Substitutions in a minibinder designed against Cas2

The target was the bacterial CRISPR-associated endoribonuclease Cas2.

Target sequence: MRRIYLITYDVCDAKRLRQIFKCLRGWGDHLQYSVFECQLTDADLLRCKAQMADILHHGEDQALVIDLGPAASRSETLVQAIGKPYSAMAAPCFVV

Starting binder sequence: SVKPRIFFLLVKRIAQGGDVEDVVAEIAKKLGVSEEDVKEVLRGVLKFMESEKAYYVEILFEVFGPKDFDEAKELIKEYLSQ

Modelled complex:
């Protein structure tokens, strides 16, 4: 089952910054700046996290992976409804 | 380019309740860039907050919290209109 993940990062080195961008372009869609949306199975998430861990400096960099729930509940219907009062956000946006 | 880093720090520190003017100055000093460079990215943050994809920035505000997304948006607009 695929889930939607919002991924954002602060990467302090220019080389690692290019590497993390290229890595995440392979896993999902670039939204803007340091923000990506990825639709991943549990297995794909583990692989994505492992690749990110190989790139990031663990003392200087930060990446956040925010679970937005099952991809089915984040269908085009949800996207169309965002911006007006709407119960489609009843599945909570989780704060990590 | 340091723009992705500026973006992350702007969103995080403003969402944590930082004053917009102070956050801009602090990021500029931290990264060794001009305040105008930081303001350019802040205009991009505001554009993102006003777009059909604003939902993603609302989520980031909830993650970094506790600043209200709509209040932050108005404060950013006010700052940039100076």
């Amino acid at each position: 089952m695929r889930r939607i993940y919002l991924i954002t990062y602060d990467v302090c080195d220019a080389k690692r910054l290019r590497q993390i961008f290229k890595c995440l372009r392979g896993w999902g869609d670039h939204l803007q700046y340091s923000v990506f949306e990825c639709q991943l199975t549990d297995a794909d998430l583990l692989r994505c996290k492992a690749q990110m861990a190989d790139i990031l400096h663990h003392g200087e960099d930060q990446a956040l992976v925010i679970d937005l729930g099952p991809a089915a509940s984040r269908s085009e219907t949800l996207v169309q409804a965002i911006g007006k009062p709407y119960s489609a956000m009843a599945a909570p946006c989780f704060v990590v | 380019s340091v723009k992705p880093r500026i973006f992350f720090l702007l969103v995080k520190r403003i969402a944590q309740g930082g004053d917009v003017e102070d956050v801009v100055a602090e990021i500029a000093k931290k990264l060794g860039v001009s305040e105008e460079d930081v303001k350019e990215v802040l205009r991009g943050v505001l554009k993102f907050m006003e777009s059909e994809k604003a939902y993603y920035v609302e989520i980031l505000f909830e993650v970094f919290g506790p600043k209200d997304f709509d209040e932050a948006k108005e404060l950013i607009k006010e700052y940039l209109s100076q």

Every structure and effect reported here was computed from a prediction of the interface, and none was measured.

The first mutant changed the binder's D to S at position 22 and I to V at position 27. Put simply, it was predicted to stick about as tightly as before. Neither helix 2 position made steady contact with the target, before or after substitution. The starting design remained the baseline.

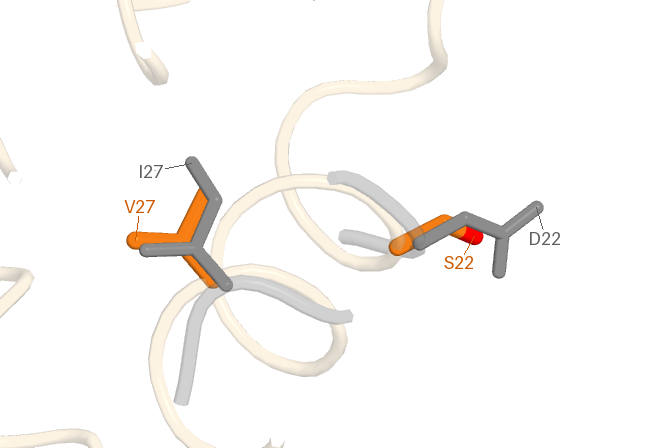
D22S and I27V, with old side chains gray and new ones orange; target residues, otherwise blue, are too distant to appear. These views use one predicted model apiece and draw its polar contacts as dashes; some don't hold up in repeat predictions, and the text doesn't count them.

P to A at position 4 came with E to K at position 62, and predicted binding improved over the baseline. In helix 1, A4 kept proline's packing and backbone hydrogen bond with target S34 but lost contact with target L17. Position 62, in helix 4, had no steady partner either way. The contacts did not explain the gain. Both substitutions were carried forward.

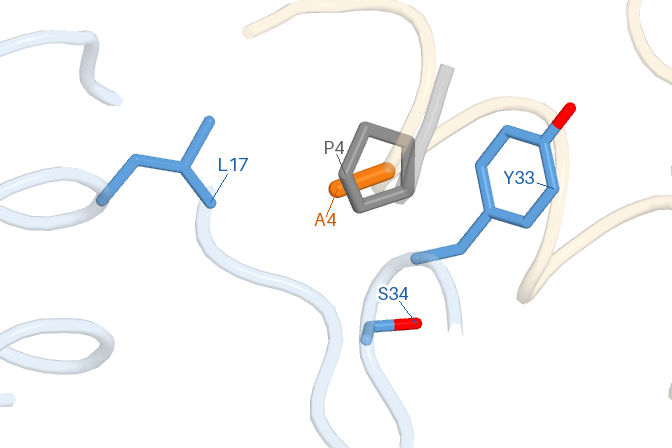
P4A beside target L17, Y33 and S34.

The mutant with F to Y at position 7 and F to Q at position 8 was predicted to associate far less readily than the baseline. F7 had rested against target Y33 and V35, and F8 against target T8, Y9 and D10. The mutant could not be placed reliably, perhaps because this face of helix 1 tolerated added polar groups poorly. Like every mutant that did not improve on the baseline, it was set aside.

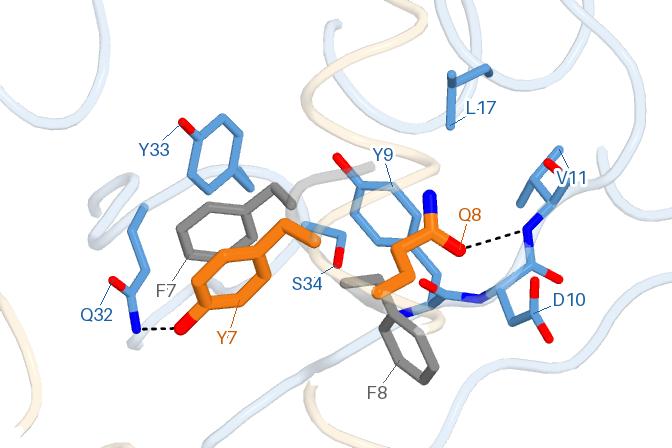
F7Y and F8Q near target Y9, D10, Y33 and S34.

Changing A to E at position 4 and R to P at position 5 made the modelled binder stick less tightly. E4 retained the contacts with target S34, reached target Y9, L17 and Y33, and hydrogen-bonded to Y9. P5 still touched target V11 and C12, but arginine's salt bridge to target D10 was gone. That loss may have outweighed the added contacts.

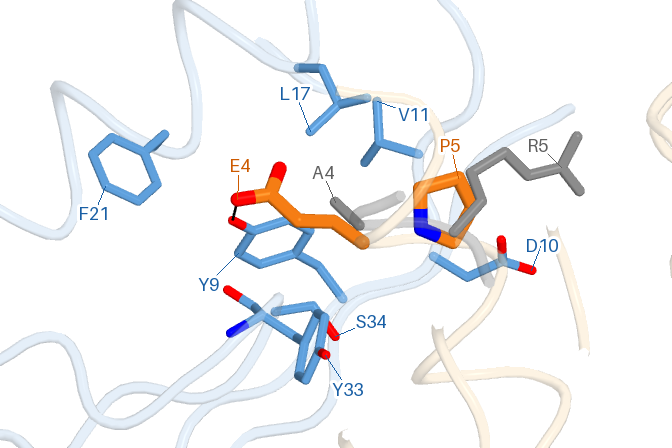
A4E and R5P near target Y9, D10, L17 and S34.

With K to Y at position 3 and K to F at position 62, computed binding deteriorated sharply. K3 had lain against target Y33, whereas K62 had no steady contact. Both substitutions traded a flexible, charged side chain for an aromatic ring, but without a dependable model of the complex the cause stayed unclear.

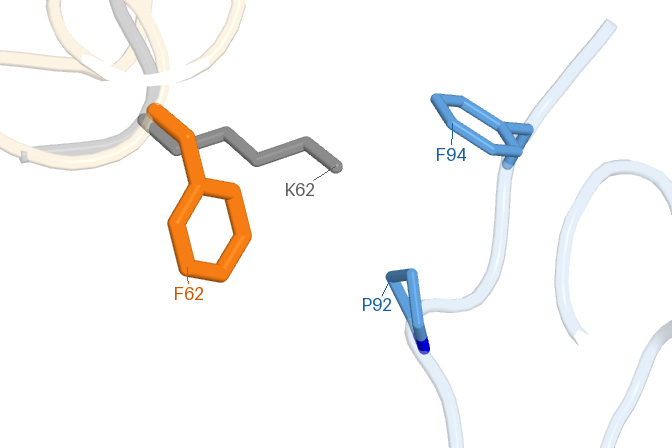
K62F, laid onto the earlier design's pose, with target P92 and F94.

A binder carrying A to Q at position 4 and R to H at position 5 was expected to associate far less readily than the baseline. No convincing arrangement replaced the contacts of A4 with target S34 and of R5 with target D10, V11 and C12. Histidine, shorter than arginine and mostly neutral, probably could not sustain the salt bridge.

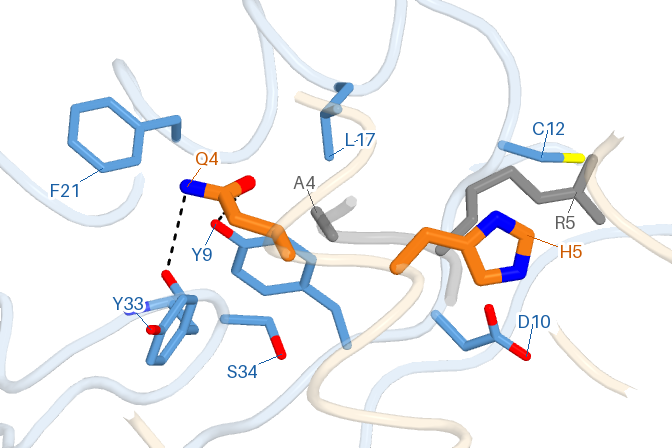
A4Q and R5H near target D10, C12 and S34.

Substituting R to Y at position 5 and V to Y at position 41 made the binder stick far less tightly in the prediction. Its placement became uncertain. Y5 offered no charge to target D10, and Y41, in helix 3, may have crowded target Y33 where the small valine had fitted.

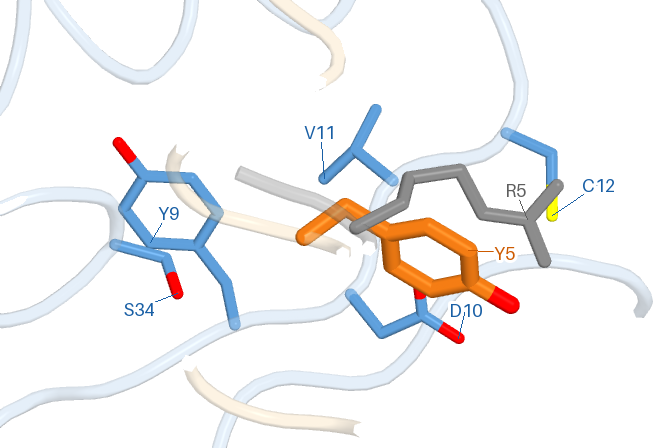
R5Y, laid onto the earlier design's pose, with target D10, V11 and C12.

G to K at position 44 was paired with F to L at position 48, and predicted binding deteriorated relative to the baseline. In helix 3, G44 had only brushed target Q32 and Y33, whereas K44 settled against Y33. F48 had covered target Q32 and V35, but L48 reached only Q32. Elsewhere, binder K12 gained a hydrogen bond to target Q62, and binder Y55 took over the hydrogen bond to target E37 from binder Y56, which also stopped packing there. The smaller side chain at position 48 may have cost more than the new contacts returned.

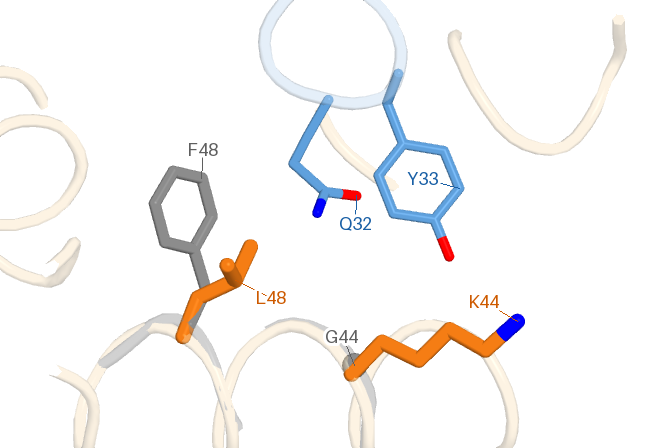
G44K and F48L beside target Q32 and Y33, with the old binder laid onto the new pose.

K to L at position 53 accompanied L to F at position 60, and the mutant was predicted to associate much less readily than the baseline. In helix 4, K53 had only grazed target L31, while L60 had sat against target strand residues L6 and T8. Phenylalanine may have been too bulky there, although no reliable complex emerged to show it.

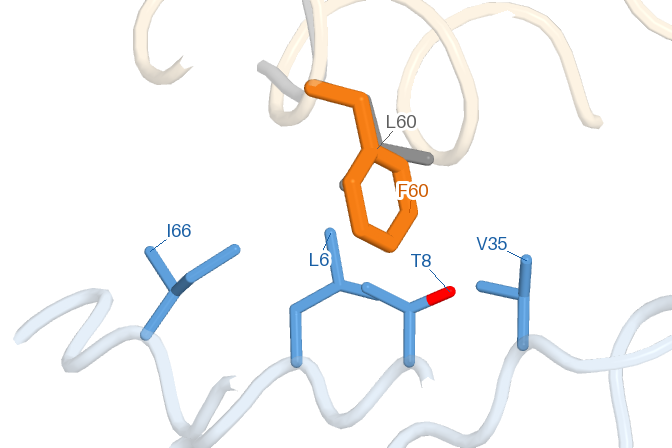
L60F, laid onto the earlier design's pose, with target L6, T8, V35 and I66.

Together, F to K at position 8 and V to L at position 41 made the modelled binder stick far less tightly. F8 had lain across target T8, Y9 and D10, and V41 against target Y33, but the mutant had no trustworthy placement. Although lysine could in principle pair with D10, it lacks the broad nonpolar ring that this patch appeared to favor. The larger leucine may also have contributed.

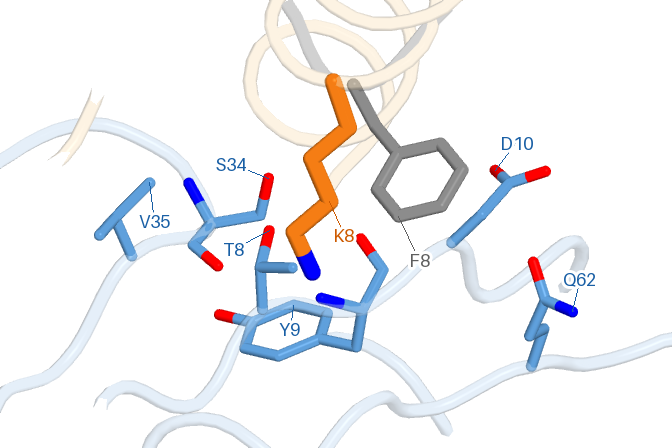
F8K, laid onto the earlier design's pose, with target T8, Y9, D10 and Q62.

With F to W at position 48 and E to R at position 58, computed binding improved over the baseline. Where F48 had touched target Q32 and V35, W48 also reached target L31 and Y33 and formed a hydrogen bond with Q32. Tryptophan offers a wider ring and a hydrogen-bond donor, which plausibly suited this mixture of nonpolar and polar residues. Position 58 had no steady contact before or after, though its share of the gain could not be separated. Both substitutions were carried forward.

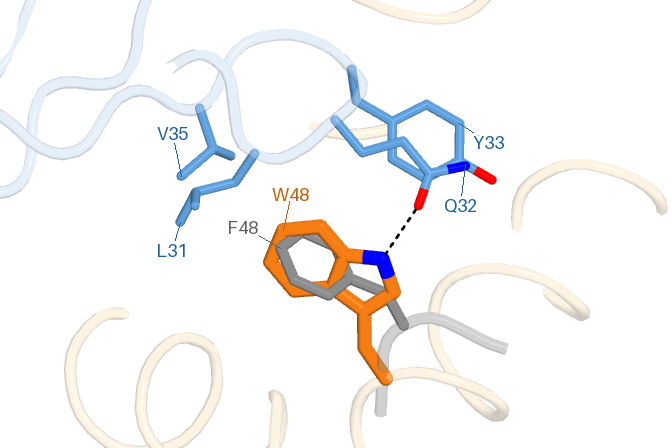
F48W beside target L31, Q32, Y33 and V35.

The mutant with K to N at position 12 and V to L at position 41 was expected to associate far less readily than the baseline. In that baseline, K12 hydrogen-bonded to target Q62, whereas the shorter N12 found no lasting partner. L41 lay against target Y33 as valine had. The lost hydrogen bond was one plausible cause, but a poorer fit of leucine could not be excluded.

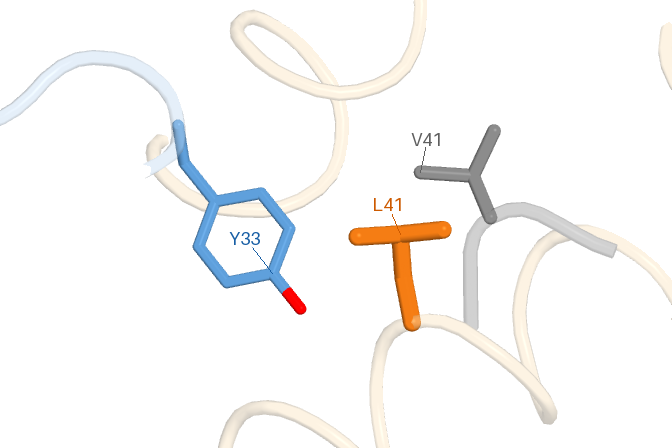
V41L beside target Y33.

Changing V to S at position 2 and K to M at position 67 was predicted to make the binder stick more tightly. Position 2 lay at the start of helix 1 and position 67 in a loop. Neither engaged the target steadily in either design, so the contacts offered no explanation. Both substitutions entered the baseline.

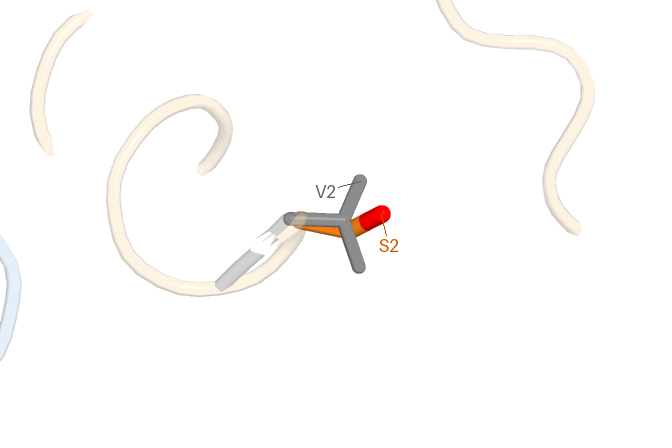
V2S, with the old binder laid onto the new pose and no target residue near enough to be drawn.

When F to Y at position 8 was combined with W to L at position 48, modelled binding fell far below the baseline. Y8 kept phenylalanine's contacts with target T8, Y9, D10 and Q62 and added a hydrogen bond to Q62. Binder R5 also picked up target V11, and binder L60 target T8. However, L48 touched only target Q32 and Y33, giving up L31, V35 and the hydrogen bond to Q32. As in the earlier leucine mutant, reduced coverage at position 48 was a likely cause, although the hydroxyl of Y8 may have carried its own cost.

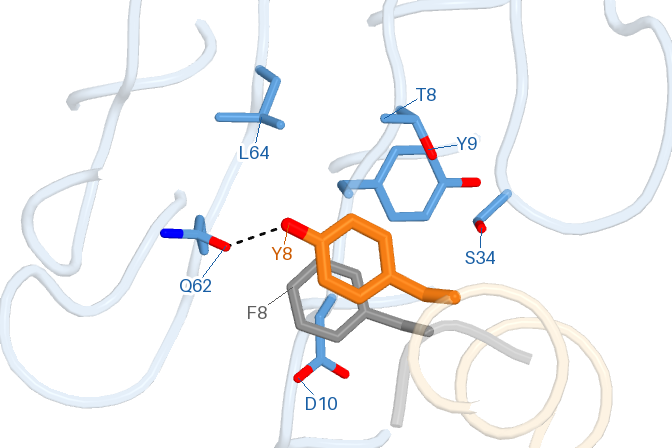
F8Y beside target T8, Y9, D10 and Q62.

A binder with A to Q at position 4 and Y to N at position 56 was predicted to associate much less readily than the baseline. Q4 preserved the contacts with target S34 and added target Y33. In helix 4, Y56 had spanned target L6, L31 and E37 and hydrogen-bonded to E37, but N56 touched only L31. Binder Y55 also lost contact with target L68. Asparagine was probably too short and polar to replace a residue that both covered two leucines and reached the glutamate.

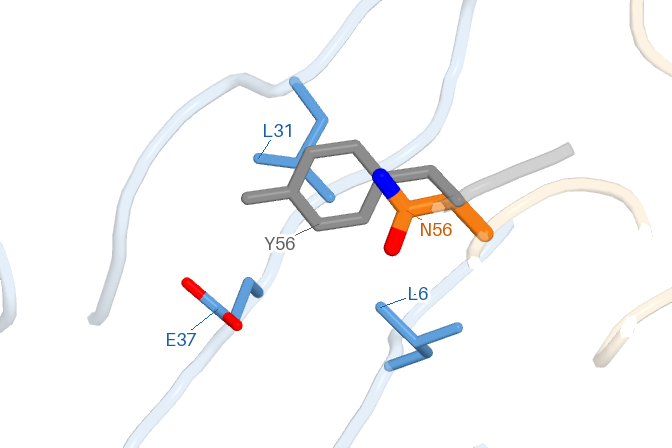
Y56N beside target L6, L31 and E37.

W to F at position 48, with E to K at position 52, made the binder stick far less tightly in the prediction. F48 kept only the packing against target Q32, losing the hydrogen bond and the contacts with target L31, Y33 and V35. Position 52 had no steady partner with either charge. Binder L60 gained target T8, but binder F8 and K12 both lost target Q62, and binder Y55 lost target L68. These changes suggested that tryptophan helped to seat the wider interface, although the charge reversal was not tested alone. The baseline was retained.

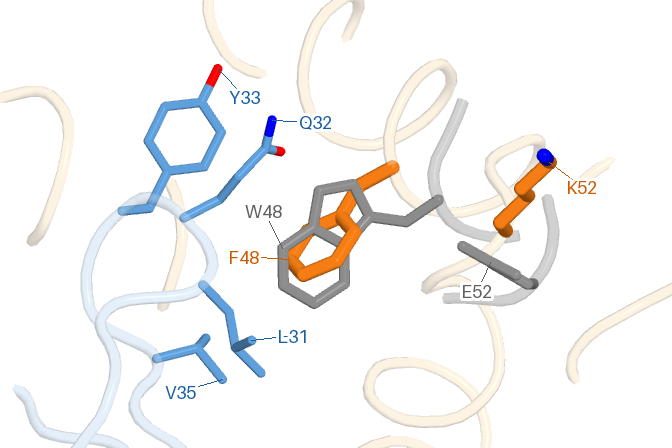
W48F and E52K, with target L31, Q32, Y33 and V35.

The best design overall carried V to S at position 2, P to A at position 4, F to W at position 48, E to R at position 58, E to K at position 62 and K to M at position 67. Its predicted binding was far better than that of the starting design, and its interface was modelled with confidence.

Final binder sequence: SSKARIFFLLVKRIAQGGDVEDVVAEIAKKLGVSEEDVKEVLRGVLKWMESEKAYYVRILFKVFGPMDFDEAKELIKEYLSQ

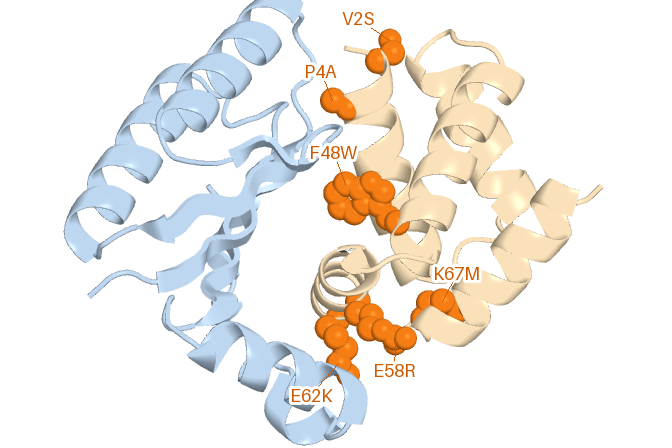
The whole final complex, with the target pale blue, the binder pale orange and side chains that differ from the start as orange spheres.

For this target, the predictions favored aromatic and aliphatic packing supported by a few specific polar contacts, though each preference was inferred from paired substitutions. In binder helix 1, they favored alanine at position 4 against target S34, arginine at 5 for the salt bridge to target D10, phenylalanines at 7 and 8 over target Y33, V35 and T8 to D10, and lysines at 3 and 12 reaching target Y33 and Q62, respectively. In helix 3, they favored a small valine at 41 beside target Y33 and tryptophan at 48 across target L31, Q32, Y33 and V35. In helix 4, tyrosine at 56 linked the target's strand leucines with its E37, while binder Y55, I59, L60, V63 and F64 covered target L6, L64, I66 and L68. The predictions disfavored mutants that removed the charge at position 5, added polarity at 7 or 8, shortened the side chain at 12, 48 or 56, or enlarged it at 41 or 60, even when new contacts formed elsewhere.